Q: This site on the sulfur relay protein DsrC, from Chromatiaceae, mixes exposed aromatic and aliphatic side chains with acids and bare backbone. How does a minibinder cover the greasy parts while still giving the polar groups partners?

The target sequence: MINRNDEASMKRTALNNREDEYSGFLDTNGFLIDPVLWHAHLANRMAWRLGVGDLAVAHWRVIERLRTGWLAEGNLPLQRHICRELALGSGCVDKLFGGLVEAWKVAGLPDPGEEARVYMENMEPDDTITG

The starting binder: MDEETRERRRRIFEEMLEAKERFLEEYGLTEEEFLDGLQDHTEGFSPEEVEEIKRAHARYFWVFAKRFGIDLTLEEAVWLREEMKEYLRRKLGR

Predicted complex (target, then binder):
């Protein structure tokens, strides 16, 4: 029987099987295990890993908006609302990050769940998510 | 600082130590890994950017603490985050 220490070790091993220096902080789907561990350097490393490139002012504004929204509600954000609020134009999350999933990962927010991941992966620039 | 504030800060800090232990156990993390996650990593940023980065970190630490049932204000979370970093640096020899 696997005891508690073996379970924790196995969980850490799964996280550490990622192939870079921050992979111990990521779950098996590539999300940060908790936003308390997020920092700008991690965000830069995730952006590079995900093909986003350098994080400009517009990227940081989206990141802040995502992290603030998670603090307040925990609801899945709507790309249209984000882009309108920040005056970054339609489809700004797709243009800046390649998609909301990528933006979520760079923002260091935890796995939103399978249903939410699928929805975020298929979200179009003008789609509306209610609730 | 008056005695009520000092006592409240001591209580908040002790609660955070317990929360940290539960968090570390849940995810199989070490205190060194937790401390690394608390660093701001601000090399190459302007002073204004550094201020914004630190402010953001404090807000998320505040939410982290509240999730573990710790009653604190954002201003207290700012203090607590720095206190935890200093405590862990001393404990770990860093």
């Amino acid at each position: 029987m696997i005891n508690r220490n073996d379970e924790a070790s196995m969980k850490r091993t799964a996280l550490n099987n990622r192939e870079d220096e921050y992979s111990g902080f990521l779950d098996t789907n590539g999300f940060l295990i908790d936003p308390v561990l997020w920092h700008a350097h991690l965000a830069n490393r995730m952006a590079w890993r995900l093909g986003v490139g350098d994080l400009a002012v517009a990227h940081w504004r989206v990141i802040e908006r995502l992290r603030t929204g998670w603090l307040a509600e925990g609801n899945l954000p709507l790309q249209r609302h984000i882009c309108r609020e920040l005056a970054l134009g339609s489809g700004c999350v797709d243009k800046l990050f390649g998609g909301l999933v990528e933006a979520w990962k760079v923002a260091g927010l935890p796995d939103p769940g399978e249903e939410a991941r699928v929805y975020m992966e298929n979200m179009e620039p003008d789609d509306t998510i209610t609730g | 600082m008056d005695e009520e504030t000092r006592e409240r800060r001591r209580r908040i800090f002790e609660e955070m130590l317990e929360a940290k232990e539960r968090f570390l156990e849940e995810y199989g993390l070490t205190e060194e890994e937790f401390l690394d996650g608390l660093q701001d990593h601000t090399e190459g940023f302007s002073p204004e950017e550094v201020e914004e980065i630190k402010r953001a970190h404090a807000r998320y630490f505040w939410v982290f603490a509240k999730r573990f049932g710790i009653d604190l204000t954002l201003e207290e979370a700012v203090w607590l985050r720095e206190e935890m970093k200093e405590y862990l640096r001393r404990k770990l020899g860093r």

A: That takes a match in both shape and chemistry, and the starting binder has no reliably predicted position on the target. Every structure and change in binding discussed here is computed by a model, with nothing measured.

Q: What do the binder replacements L29K and F34T do?

A: The mutant ranks lower, so the start remains the running best. Hydrophobic side chains in a loop and in helix 2 turn polar, but neither design docks clearly enough for contacts to explain the result.

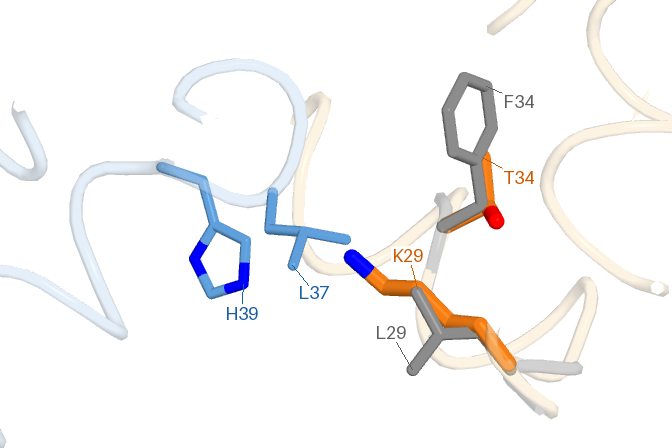
L29K and F34T near target L37 and H39, with the old binder laid onto the new pose, old side chains gray, new ones orange and target residues blue. These views use one predicted model apiece and draw its polar contacts as dashes; the text counts only contacts that most of the models share.

Q: And G28Q with Y60M?

A: The ranking is essentially unchanged, and the start stays. A loop glycine gains a side chain and helix 3 loses an aromatic ring, with the placement still uncertain.

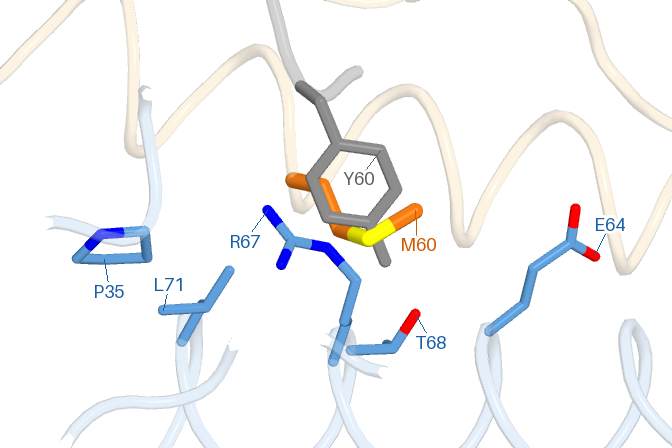
Y60M beside target P35, E64, R67, T68 and L71.

Q: What about E33D and V63R?

A: Predicted affinity increases greatly, making this the running best. A defined complex appears: the shorter D33 in helix 2 rests against target F25, and R63 in helix 3 hydrogen-bonds to the backbone of target L71. Arginine offers reach and hydrogen-bond donors that valine lacks, though the two replacements share the credit.

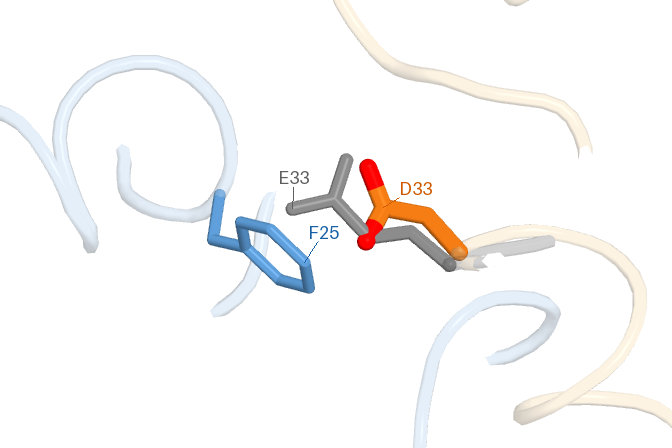
E33D beside target F25, with the old binder laid onto the new pose.

Q: Building on that, F23V, F45I, I53V and R63F?

A: This mutant ranks far lower and has no dependable pose. Smaller side chains take over where F23 meets target D34, V36 and L37, F45 meets target W60, R61 and E64, and I53 meets target E64. Phenylalanine also cannot supply R63's hydrogen bond. Any of these could matter.

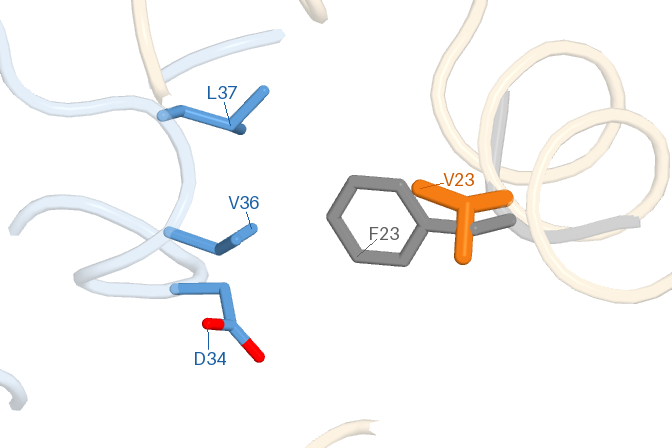
F23V on the earlier pose, near target D34, V36 and L37.

Q: How do D36E and R63Q fare?

A: The modelled interaction gets much weaker. The binder shifts, and E36 loses the aspartate's contact with target H39. Q63 lies against target V36 and no longer bonds to target L71, perhaps because glutamine is shorter than arginine.

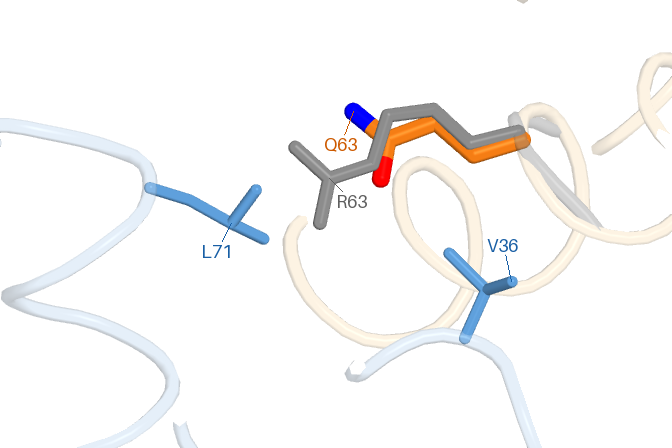
R63Q on the new pose, with target V36 and L71.

Q: L29W together with I53Y?

A: That is expected to be a much weaker binder, and its placement is unresolved. In the running best, loop residue L29 nestles against target G24, F25 and L37, while I53 touches target E64. Large rings may fit these spaces poorly.

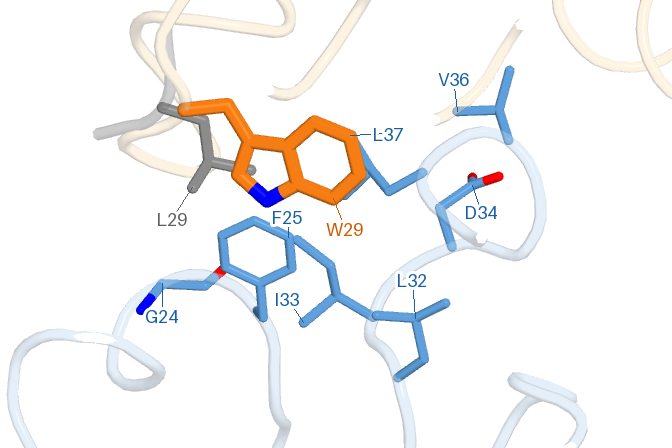
L29W on the earlier pose, near target G24, F25 and L37.

Q: What happens with D33A, I53Y, A56E and F61I?

A: Predicted affinity decreases sharply. In a shifted pose, binder positions 33 and 61 let go of target F25 and V36, respectively, and Y53 moves to target W60. Position 56 trades target T68 for E64, bringing together two acids that may repel.

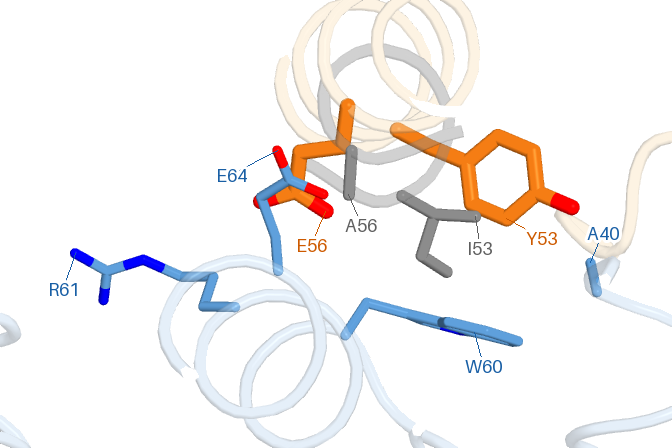
A56E and I53Y on the new pose, with target A40, W60, R61 and E64.

Q: And M1S, D36G, G37A and I53A?

A: The set is computed to be highly unfavorable, leaving no clear docking. It trims the side chains touching target H39 and E64, and adds a methyl where binder G37 skims target residues 36 to 39, possibly crowding them. Binder M1 has no consistent contact to lose.

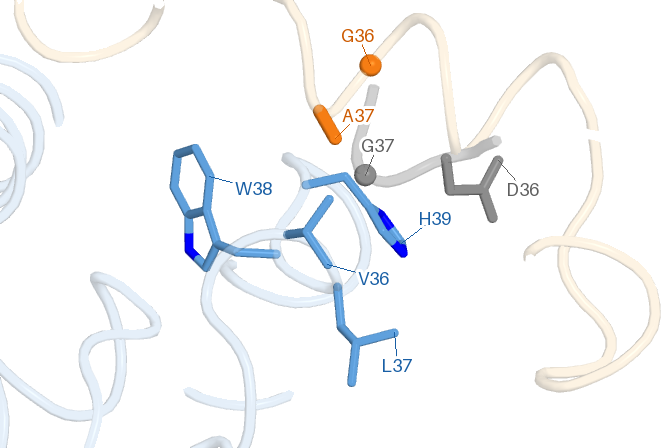
G37A and D36G beside target V36, L37, W38 and H39.

Q: What of L29S, D33F, D36S and E52L?

A: The mutant ranks far lower and cannot be placed reliably. Serine probably covers less of target F25 and L37 than L29 does. The other replacements alter residues touching target F25, H39 and T68, so the cause stays open.

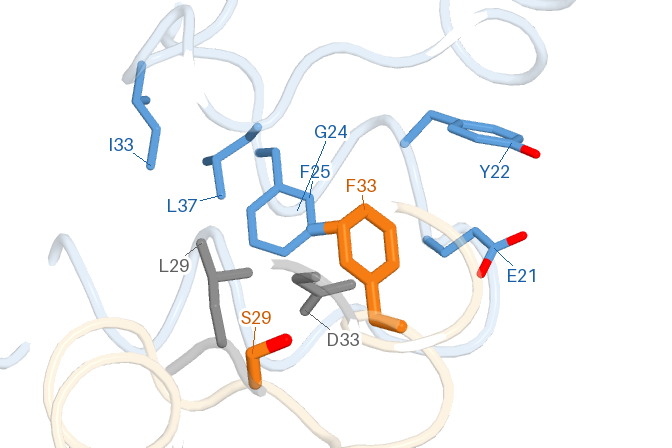
L29S and D33F near target G24, F25, I33 and L37.

Q: Suppose helix 3 takes I53L, H57L, R59H and F61A?

A: Predicted affinity decreases steeply, and the pose becomes uncertain. The original residues meet target E64, L71, A72 and V36, respectively, so reshaping them together plausibly disturbs the fit along the helix.

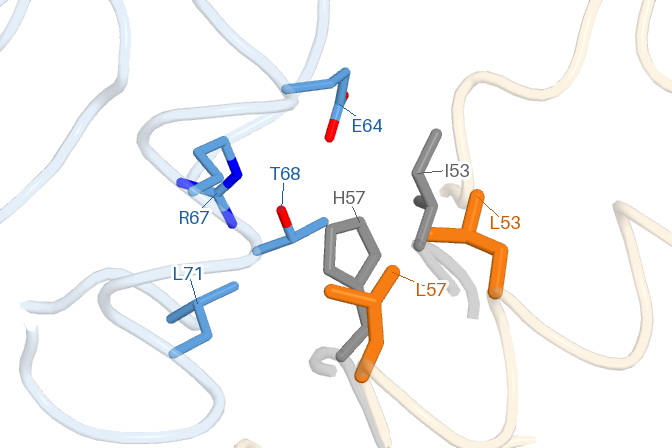
H57L and I53L on the earlier pose, with target E64, R67, T68 and L71.

Q: How about F23I and L29I?

A: The modelled interaction gets far weaker. I23 in helix 1 keeps target V36 but loses D34 and L37, while I29 keeps target F25 and L37 but loses G24. The binder shifts, taking F45 off target W60. Both replacements stay hydrophobic, which suggests that shape matters here too.

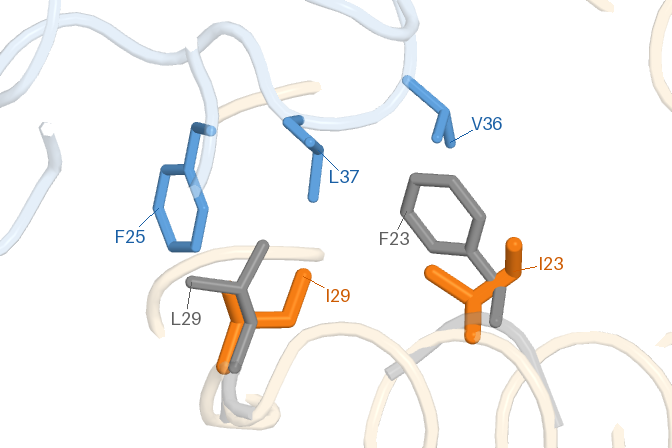
L29I and F23I on the new pose, beside target F25, V36 and L37.

Q: L29T, D36T, H41M and F64Y?

A: A much weaker binder is expected, with no settled pose. Besides changing the contacts of L29 and D36, this alters binder H41, which lies against target A40 and W60, and adds a hydroxyl to F64 beside target D34 and V36. The contacts single out no cause.

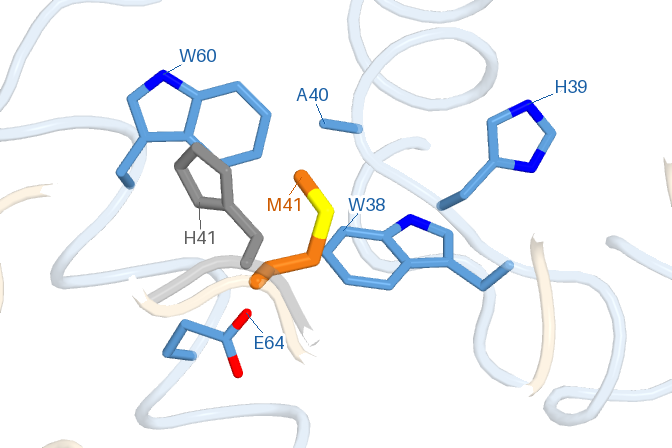
H41M on the earlier pose, near target H39, A40 and W60.

Q: What comes of Y27M, L29I, Y60W and R67N?

A: They are computed to be strongly unfavorable, and the docking is indeterminate. Tryptophan lacks the hydroxyl of Y60, which hydrogen-bonds to target D34, and neutral asparagine cannot keep binder R67's salt bridge to that acid. Those losses may contribute, as may altered packing against target I33 and F25.

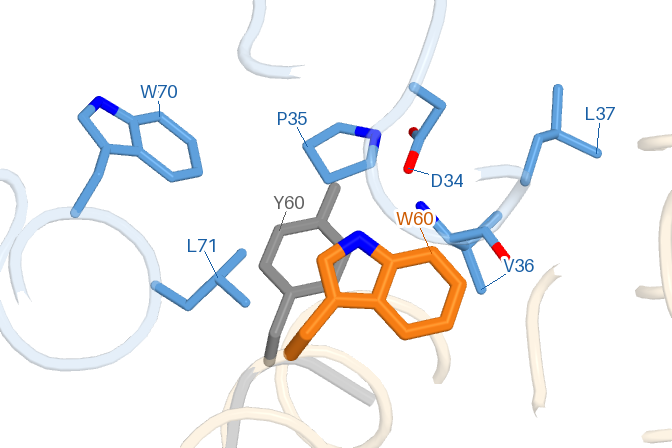
Y60W on the earlier pose, among target D34, P35, V36, W70 and L71.

Q: What comes of M16L, H41D, R59D and I70V?

A: This mutant ranks higher and becomes the running best. D41 keeps the loop's contact with target A40 and adds a hydrogen bond to its backbone, a role that suits a carboxylate. Position 59 moves from target A72 to L71, while 16 and 70 stay off the interface. As the pose shifts, Y60 switches its hydrogen bond from target D34 to the backbone of target R67. No replacement can be credited alone.

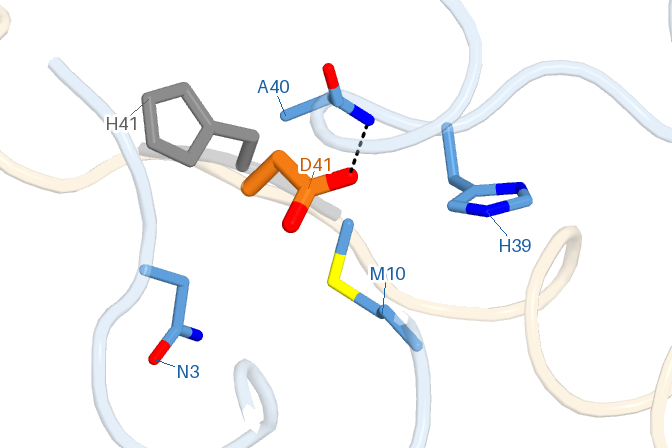
H41D on the new pose, with target N3, M10, H39 and A40.

Q: From there, Q39H and D41T?

A: Predicted affinity decreases. T41 still touches target A40 but loses the hydrogen bond, and binder R67 loses its bond to the backbone of target I33. Binder position 39 makes no lasting contact either way, so the missing aspartate is the likelier cause.

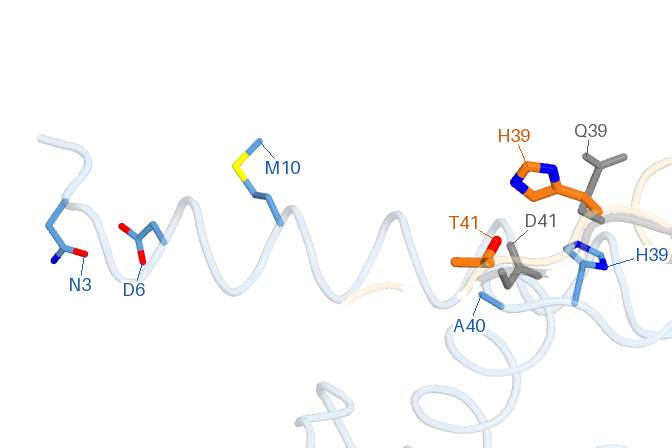
D41T and Q39H near target N3, H39 and A40.

Q: And D36A, G44D, H57V and R67K?

A: The mutant ranks much lower and docks differently. A36 loses target H39, and V57 only grazes target W38, where histidine rests. K67 keeps the salt bridge to target D34 without the backbone bond to target I33, so preserving that charge seems insufficient in this combination.

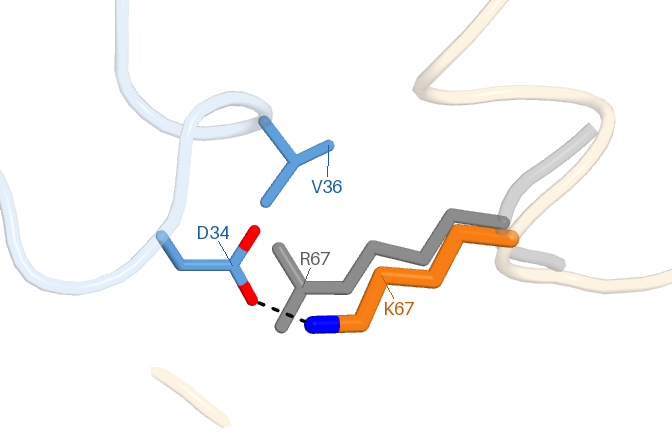
R67K on the new pose, beside target D34 and V36.

Q: What do G28W, T30S, E32Q and Y60V give?

A: The modelled interaction gets much weaker, and no trustworthy pose remains. Of the replaced residues, only Y60 steadily touches the target, sitting among P35, R67, W70, L71 and L109. Valine has neither its ring nor its hydroxyl, a likely explanation, though not an isolated one.

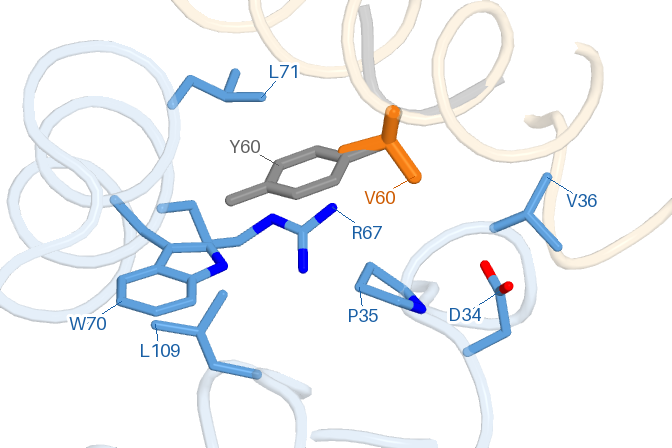
Y60V on the earlier pose, among target P35, R67, W70, L71 and L109.

Q: D36L, G37M, F45V and F64M?

A: These are computed to be very unfavorable, with the placement in doubt. Methionine may crowd the close approach of G37 to the target, and the binder gives up the rings lying against target W60 and V36.

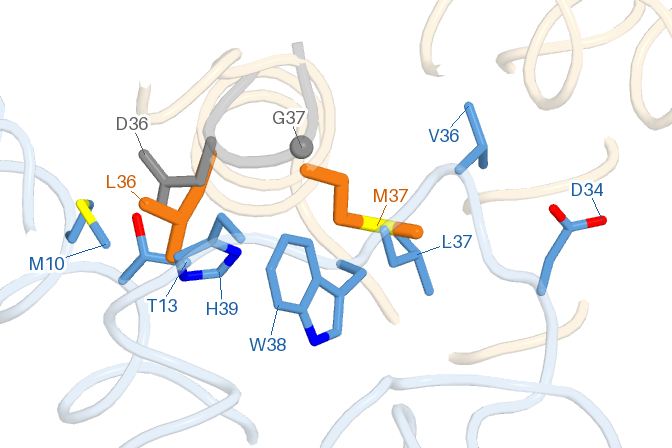
G37M and D36L on the earlier pose, near target V36, L37, W38 and H39.

Q: How about D41L, E43S, H57W and R94K?

A: Predicted affinity decreases greatly. L41 and W57 both reach target A40 and W60 in a shifted pose, but the loop loses its hydrogen bonds to the backbones of target A40 and M1. Position 94 stays out of contact. The new packing apparently fails to make up for what is lost.

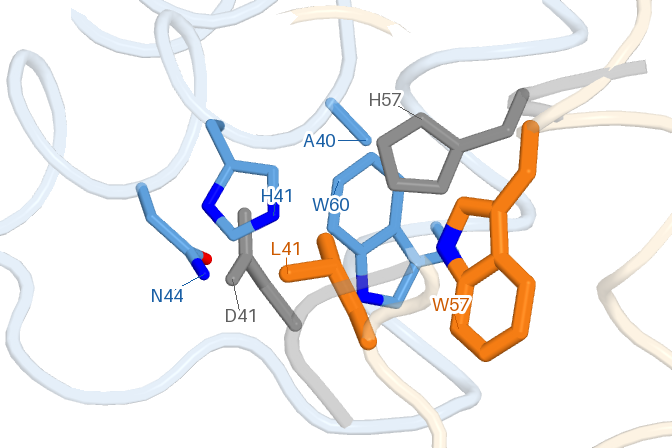
D41L and H57W on the new pose, with target A40, H41, N44 and W60.

Q: Which design is best overall?

A: The one carrying M16L, E33D, H41D, R59D, V63R and I70V. It ranks far higher than the start, with a confidently predicted interface.

Its sequence: MDEETRERRRRIFEELLEAKERFLEEYGLTEEDFLDGLQDDTEGFSPEEVEEIKRAHADYFWRFAKRFGVDLTLEEAVWLREEMKEYLRRKLGR

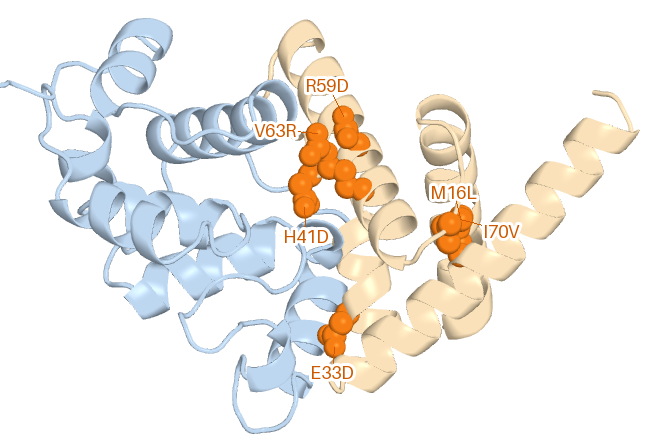
The whole final complex, with the target pale blue, the binder pale orange and side chains that differ from the start as orange spheres.

Q: So what does this target want from a binder?

A: The predictions favor closely fitted hydrophobic side chains: F23, Y27 and L29 over the patch formed by target F25, I33 and L37; F34, F61 and F64 around target V36; F45 on target W60; and Y60 among target P35, W70 and L71.

They also favor polar partners for the target's backbone, with D41 bonding to target A40, Y60 to target R67 and R63 to target L71. Binder R67 bonds to target I33 while pairing with target D34, and short aspartates at 33 and 36 sit against target F25 and H39.

Since the replacements come in groups, what to avoid is an inference. The predictions disfavor sets that shrink the interface aromatics, reshape L29, enlarge G37 or give up those backbone hydrogen bonds, even when charge or hydrophobicity is preserved.